Scientist: What surface of the target does the binder cover?

Colleague: A largely helical patch where leucine, valine and proline side chains lie among glutamates. The target is a RelE/StbE family addiction module toxin from Actinomycetes. All structures and binding effects here are predicted, and none is measured.

Scientist: The target sequence is: MIVKFEKQFQADLKKIVRAQPAIKEELQELILVITELGRIPESYDPHLLTNARGNYTGYWGLHLQEGRFDVIAVHYQNDSELIRFIRIGSHQELFQGKQL

The starting design, a 93-residue minibinder, is: QRTIREIIEALVDGAFPELIRRAARKAGIPLSPELERRMQRHLLRKLLAFVQRLKAAGGEDLSRAELQRRFARFLVDAADRGALPDIRRLARQ

Structure prediction before any mutation:
């Protein structure tokens, strides 16, 4: 399983790591678990995104920080061997406050 | 190594849920979905650290039987010495 980070994800991450440095280590752990297991474990609560305007409809979101803070990583897998991370942030930042 | 992946899968999908349920019962703590996710993430972090150390020590060259013994010890240590105080701590966060 190959993990790729899109350019916008990297920009999002740079901002959020300033406020929450632990997210960087958590992402490193997530990469390792995806590499070792070949999938995202259920403990990250991966779920299909369905918003009213379709901005991220068809993409998946997972929760970092065990859901203690509003940190969602938006990802997409169209290929069994590649997962792409698109965005990371809060519901407010990613969906303009819209709930999934 | 496929053997290591197979053992990790069995721990994550099978052993961890049972270990967590048992620890919650023993602690007398209700096992909410949130608490279960926190415990799974905690155990996964321990497992990944163990796997990294194992591979750094040349563990990918070990026989299937030796790998099974090493992971069985990891699971016993996680269950016997860690799970009860860990679930109590995580329930308070």
């Amino acid at each position: 399983m190959i993990v790729k980070f899109e350019k916008q994800f990297q920009a999002d991450l740079k901002k959020i790591v300033r406020a929450q440095p632990a997210i960087k280590e958590e992402l490193q752990e997530l990469i390792l678990v995806i590499t070792e297991l070949g999938r995202i474990p259920e403990s990250y609560d991966p779920h299909l995104l369905t918003n009213a305007r379709g901005n991220y409809t068809g993409y998946w979101g997972l929760h970092l920080q065990e859901g203690r803070f509003d940190v969602i990583a938006v990802h997409y897998q169209n290929d069994s061997e590649l997962i792409r991370f698109i965005r990371i942030g809060s519901h407010q930042e990613l969906f303009q406050g819209k709930q999934l | 190594q496929r053997t290591i992946r197979e053992i990790i899968e069995a721990l994550v999908d099978g052993a961890f849920p049972e270990l967590i349920r048992r620890a919650a019962r023993k602690a007398g703590i209700p096992l909410s979905p949130e608490l279960e996710r926190r415990m799974q993430r905690h155990l996964l972090r321990k497992l990944l650290a163990f796997v990294q150390r194992l591979k750094a020590a040349g563990g990918e060259d070990l026989s299937r039987a030796e790998l099974q013994r090493r992971f069985a010890r990891f699971l016993v240590d996680a269950a016997d010495r860690g799970a009860l105080p860990d679930i109590r701590r995580l329930a308070r966060q």

The first trial makes Glu9Gln in binder helix 1 and Arg41Leu in helix 2. Glu9 touches target Leu37, while Arg41 forms a salt bridge with target Glu26, hydrogen-bonds to Tyr44 and touches Ser43 and Glu66. Would the pair likely compromise the binder's hold?

Colleague: Unlikely; the hold probably tightens, and both are carried forward. Gln9 hydrogen-bonds to the backbone of target Leu37, and Leu41 rests against target Tyr44 and Glu66. Binder Val12, Leu44 and Arg45 gain contacts with target Leu37, Pro41 and Glu66, respectively. Better nonpolar packing may outweigh the lost salt bridge, though neither mutation can be credited alone.

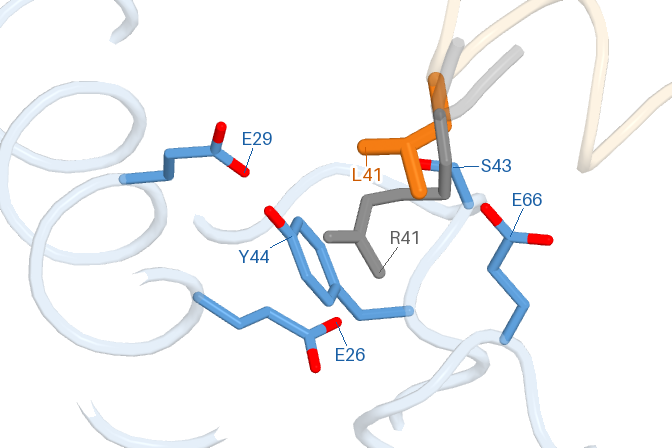
Arg41Leu, with the old side chain gray, the new one orange, and target Glu26, Glu29, Ser43, Tyr44 and Glu66 blue. Here and below, any dashes link polar atoms that lie close in one sampled model; the discussion ignores those that don't recur across predictions.

Scientist: Binder Val12, in helix 1, now leans on target Leu37. What is the net effect of Val12Glu on the best design so far?

Colleague: A predicted net loss in binding, so valine stays. No reliable bound arrangement emerges, perhaps because a carboxylate is costly to bury against leucine.

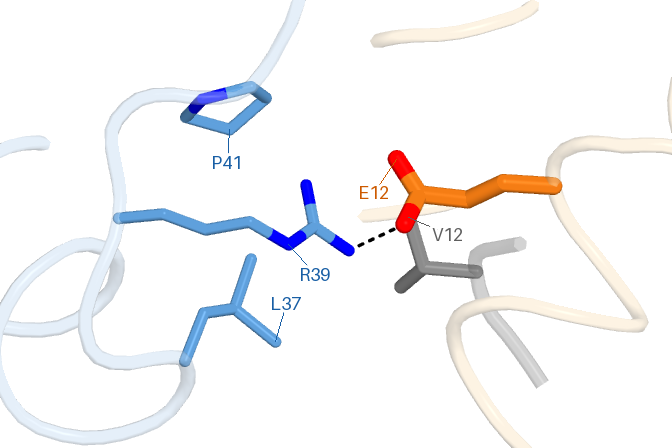
Val12Glu beside target Leu37, Arg39 and Pro41.

Scientist: Binder Lys55, in helix 2, forms a salt bridge with target Glu36. Predict the consequence of Lys55Glu.

Colleague: Probably far weaker engagement, and it is dropped. The binder cannot be placed with confidence. Reversing the charge likely turns attraction to target Glu36 into repulsion.

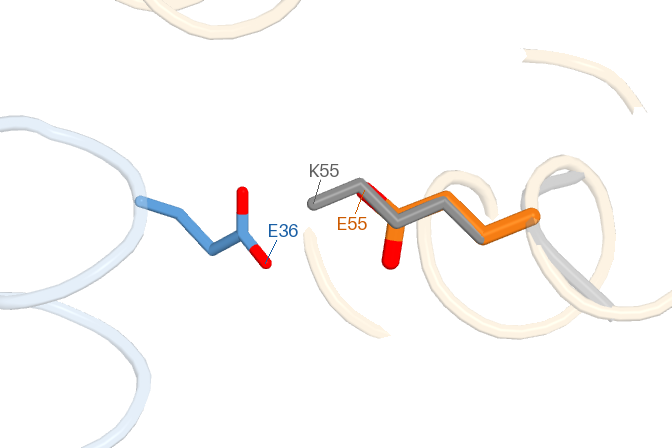
Lys55Glu laid onto the earlier design's pose, with target Glu36.

Scientist: Next come Arg5Met, Leu44Gln and Val51Tyr. In binder helix 1, Arg5 hydrogen-bonds to the backbone of target Thr35 and touches Leu37. In helix 2, Leu44 sits against target Val33 and Pro41, and Val51 grazes target Glu36. True or false: these would boost affinity.

Colleague: False; predicted affinity falls sharply, and none is kept. The model finds no dependable complex. A polar amide on the nonpolar patch is one suspect, but this trial cannot separate the three.

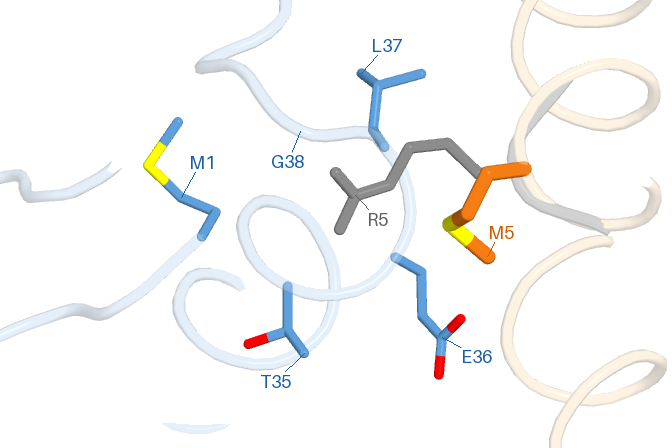
Arg5Met laid onto the earlier pose, with target Met1, Thr35, Glu36, Leu37 and Gly38.

Scientist: Binder Gln9 hydrogen-bonds to the backbone of target Leu37. Quick question: does Gln9Ser improve binding?

Colleague: No, predicted binding stays about the same, and glutamine remains. Ser9 hydrogen-bonds to target Arg39 instead. The binder gains contacts with target Ser43, Glu66 and Arg68, but its Val12 leaves target Leu37 and its Leu44 leaves target Pro41. These exchanges may roughly cancel.

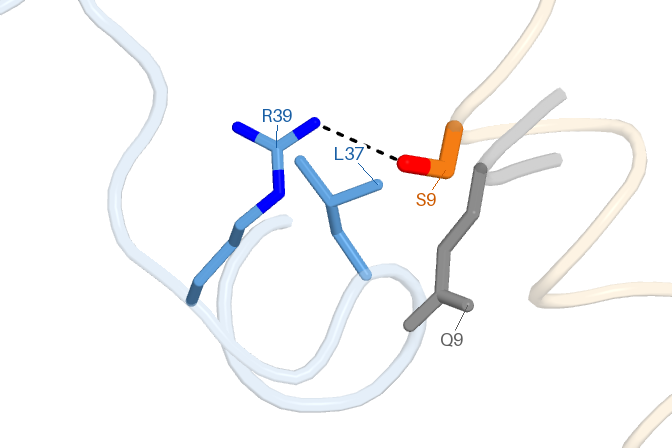
Gln9Ser with target Leu37 and Arg39.

Scientist: Now Leu44Gln comes alone, replacing the leucine against target Val33 and Pro41. Is this variant predicted to be the better binder?

Colleague: No, predicted far worse, so leucine stays. There is no convincing pose. Those target side chains offer an amide no hydrogen bonds, which likely makes glutamine expensive to bury. This mutation could by itself explain the earlier triple's loss.

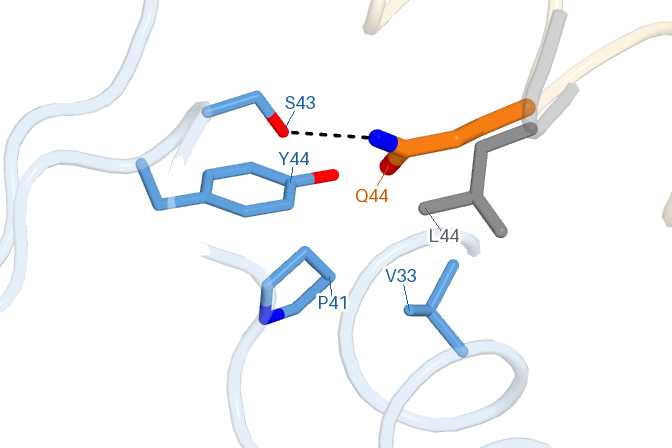
Leu44Gln among target Val33, Pro41, Ser43 and Tyr44.

Scientist: Binder Arg5 and Ile8 both touch target Leu37, with Arg5 also bonding to the target's Thr35 backbone. Binder Leu41 meets target Tyr44 and Glu66. Would Arg5Leu, Ile8Leu and Leu41Gln together compromise the hold?

Colleague: Yes, they likely would, and the set is discarded. Its placement is uncertain. Losing the arginine's hydrogen bond or making position 41 polar could each contribute.

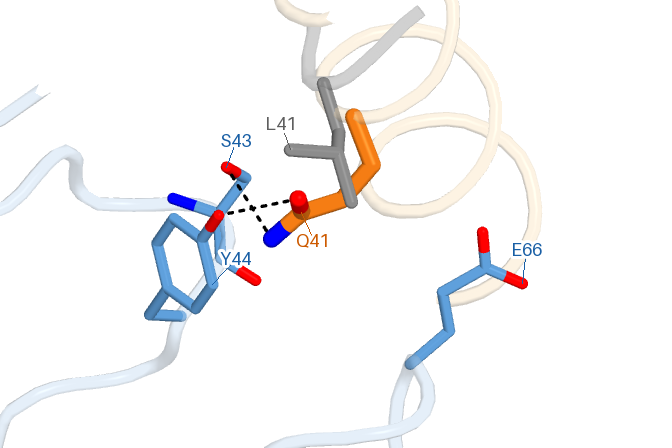
Leu41Gln with target Ser43, Tyr44 and Glu66.

Scientist: Binder Gln9 bonds to the target's Leu37 backbone, Asp13 forms a salt bridge with target Arg39, and Arg38 lies near the like-charged target Arg68. What is the net effect of Gln9Ile, Asp13Asn and Arg38Val?

Colleague: A large net loss in predicted binding, so none is retained. No trustworthy complex appears. Removing two polar links from helix 1 may cost more than any relief of repulsion in helix 2 returns.

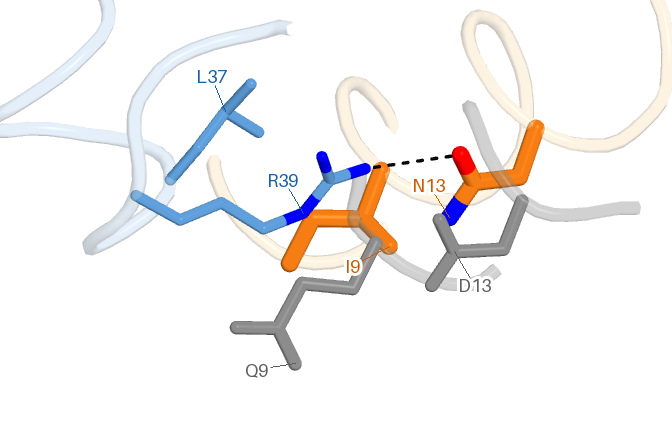
Gln9Ile and Asp13Asn with target Leu37 and Arg39.

Scientist: Binder Ile8, in helix 1, rests on target Leu37. Predict the consequence of Ile8Leu alone.

Colleague: Probably stronger engagement, making this the best design so far. Leu8 lies against target Glu36, while binder Val12 loses touch with target Leu37. The contacts don't clearly explain the gain, though leucine generally suits helices better than isoleucine. The earlier loss involving Ile8Leu probably came from its companions.

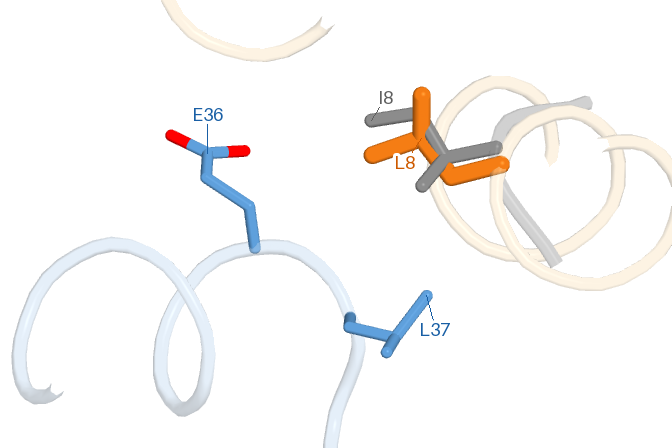
Ile8Leu beside target Glu36 and Leu37.

Scientist: Along binder helix 2, Gln40 brushes target Ser43, Gln52 touches target Leu32, and Lys55 pairs with target Glu36. True or false: Gln40Asn, Gln52Arg and Lys55Tyr would boost affinity.

Colleague: False; computed affinity goes down, and they are set aside. Asn40 contacts target Ser43, Arg52 keeps target Leu32 and adds salt bridges to Glu25 and Glu29, and Tyr55 hydrogen-bonds to target Glu36. However, the lysine's salt bridge disappears, and binder Arg5 and Gln9 lose their bonds to the target backbone. Gains along one helix may come at the other's expense.

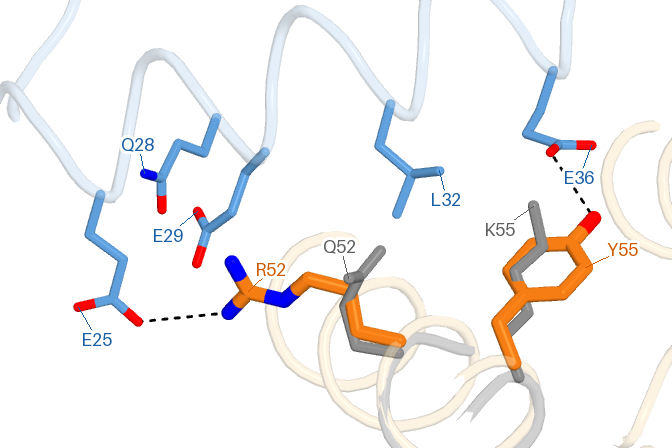
Gln52Arg and Lys55Tyr, with the old binder laid onto the new pose, near target Glu25, Gln28, Glu29, Leu32 and Glu36.

Scientist: So binder Gln52 still sits against target Leu32. Quickly, does Gln52Val make it bind better?

Colleague: No, it is expected to bind much worse, and glutamine stays. The model cannot settle on a pose. Valine may be too short to reach target Leu32, which both glutamine and arginine do.

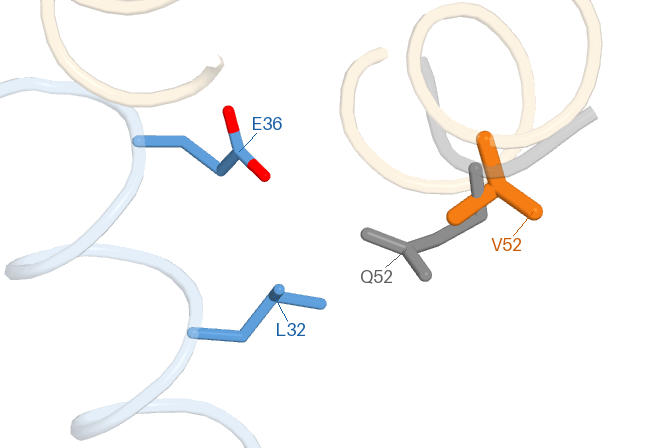
Gln52Val laid onto the earlier pose, with target Leu32 and Glu36.

Scientist: Binder Arg45, in helix 2, lies along target Glu29 and forms salt bridges with it and Glu66. Is the Arg45Leu variant predicted to be the better binder?

Colleague: Yes, predicted better, and it is carried forward. Leu45 still touches target Glu29. Binder Arg5 gains a salt bridge with target Glu81, while binder Leu41 leaves target Glu66. Exposed salt bridges often contribute little because water competes for the charges, so packing may be what matters here.

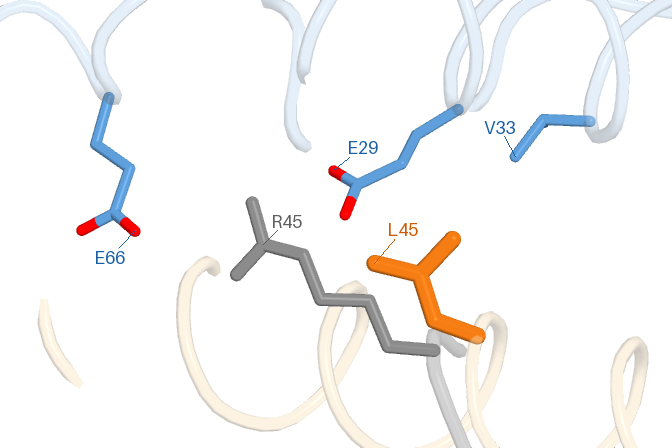
Arg45Leu with target Glu29, Val33 and Glu66.

Scientist: Next are Glu36Asp, Leu48Val and Phe71Leu. The binder's own Glu36, in helix 2, and Phe71, in helix 3, make no lasting target contact. Its Leu48 covers target Leu32, Val33 and Glu36. Would these compromise the hold?

Colleague: Unlikely; the hold probably tightens, and all three are kept. Val48 touches target Leu32 and Glu36, while the other two remain off the interface. Binder Leu8 and Leu44 gain contact with target Leu37, and binder Val51 with target Glu36. A smaller residue at 48 may let its neighbours settle closer, but the other mutations could act through the fold.

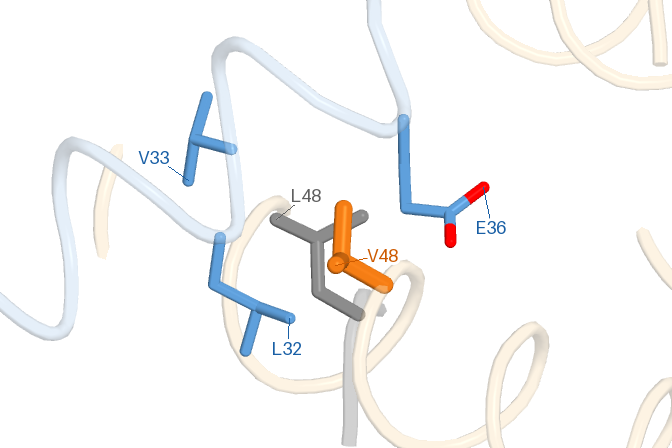
Leu48Val against target Leu32, Val33 and Glu36.

Scientist: In binder helix 2, Arg37 touches target Ser43, and Leu44 meets target Val33, Leu37 and Pro41. Ala78, in helix 3, has no consistent target partner. What is the net effect of Arg37Ser, Leu44Ile and Ala78Leu?

Colleague: A predicted net gain, giving a new best design so far. Ile44 keeps the same partners, Ser37 only skims target Ser43, and Leu78 stays off the interface. Binder Gln9 and Val12 settle onto target Leu37, with Gln9 also reaching target Arg39. Binder Leu8 loses its packing, as does Arg38 against target Glu66. Isoleucine preserves the nonpolar character that position 44 seems to need, but the source of the gain is unresolved.

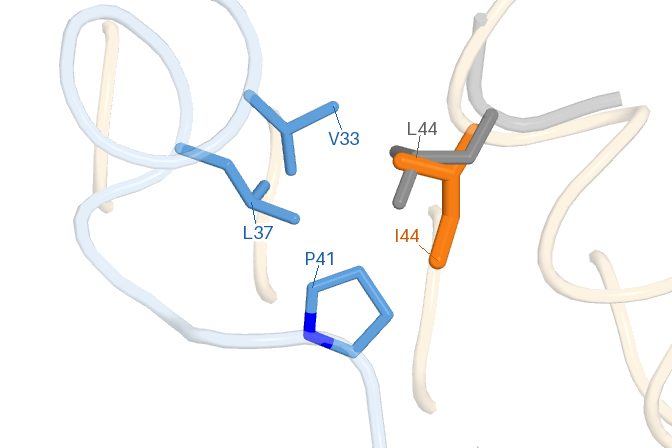
Leu44Ile with target Val33, Leu37 and Pro41.

Scientist: Binder Asp13 pairs with target Arg39, Ile44 covers target Val33, Leu37 and Pro41, and Val48 now meets target Leu32, Val33 and Glu36. Predict the consequence of Asp13Glu, Ile44Val and Val48Asp.

Colleague: Probably much weaker engagement, so all are dropped. No credible docking emerges. Asp48 is the likeliest cause, since it would put a negative charge against nonpolar side chains and a glutamate, although the milder mutations may contribute.

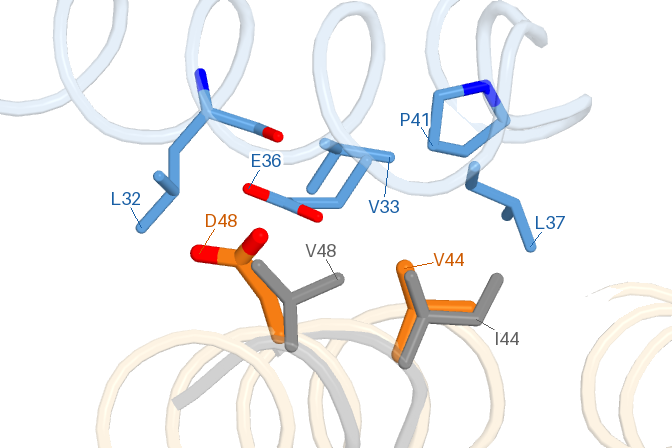
Val48Asp and Ile44Val laid onto the earlier pose, with target Leu32, Val33, Glu36, Leu37 and Pro41.

Scientist: Binder Val12 touches target Leu37, Arg38 forms a salt bridge with target Glu66 near Arg68, and Leu41 rests on target Pro41 and Tyr44. True or false: Val12Tyr, Arg38Tyr and Leu41Ile would boost affinity.

Colleague: False; modelled affinity drops steeply, and none is adopted. The binder's position is left in doubt. Two bulky rings might crowd the interface, and the lost salt bridge or altered branching at 41 could also matter.

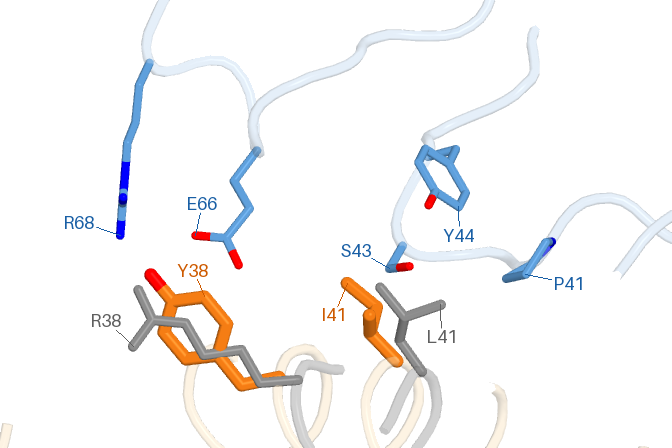
Leu41Ile and Arg38Tyr laid onto the earlier pose, with target Pro41, Ser43, Tyr44, Glu66 and Arg68.

Scientist: Which design is best overall?

Colleague: The one carrying Ile8Leu, Glu9Gln, Glu36Asp, Arg37Ser, Arg41Leu, Leu44Ile, Arg45Leu, Leu48Val, Phe71Leu and Ala78Leu. It is predicted to bind far better than the start, with a confidently modelled interface.

Its sequence is: QRTIREILQALVDGAFPELIRRAARKAGIPLSPELDSRMQLHLILKLVAFVQRLKAAGGEDLSRAELQRRLARFLVDLADRGALPDIRRLARQ

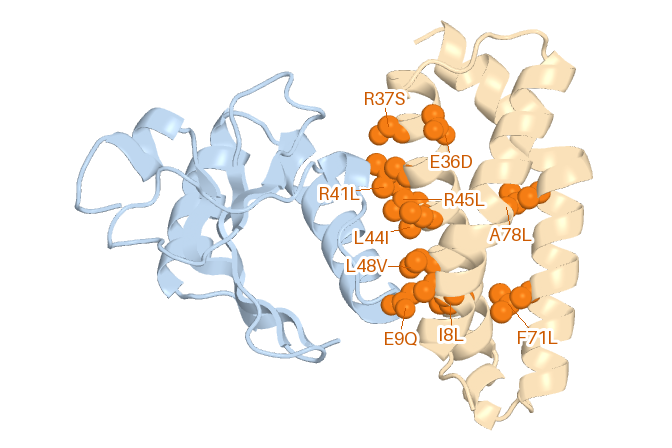
The final complex, with the target pale blue, the binder pale orange, and side chains that differ from the start as orange spheres.

Scientist: What does this target want from a binder?

Colleague: The predictions favor a nonpolar stripe along binder helix 2: Leu41 on target Pro41 and Tyr44, Ile44 on target Val33, Leu37 and Pro41, and Val48 on target Leu32 and Val33. Leucine is preferred to arginine at 45, even beside target Glu29. On helix 1, they favor valine at 12, against target Leu37, and leucine at 8.

Around that stripe they favor polar partners: binder Lys55 and Gln52 for target Glu36, with Gln52 also reaching target Leu32, binder Asp13 for target Arg39, and binder Arg5 for target Glu81. Position 9 accepts glutamine or serine, both able to hydrogen-bond.

The clearest things to avoid come from single mutations: a negative charge at binder position 12 or 55, a polar amide at 44, and a short, branched side chain at 52. The case against aspartate at 48 or tyrosines at 12 and 38 is less certain, because it rests on combined mutations.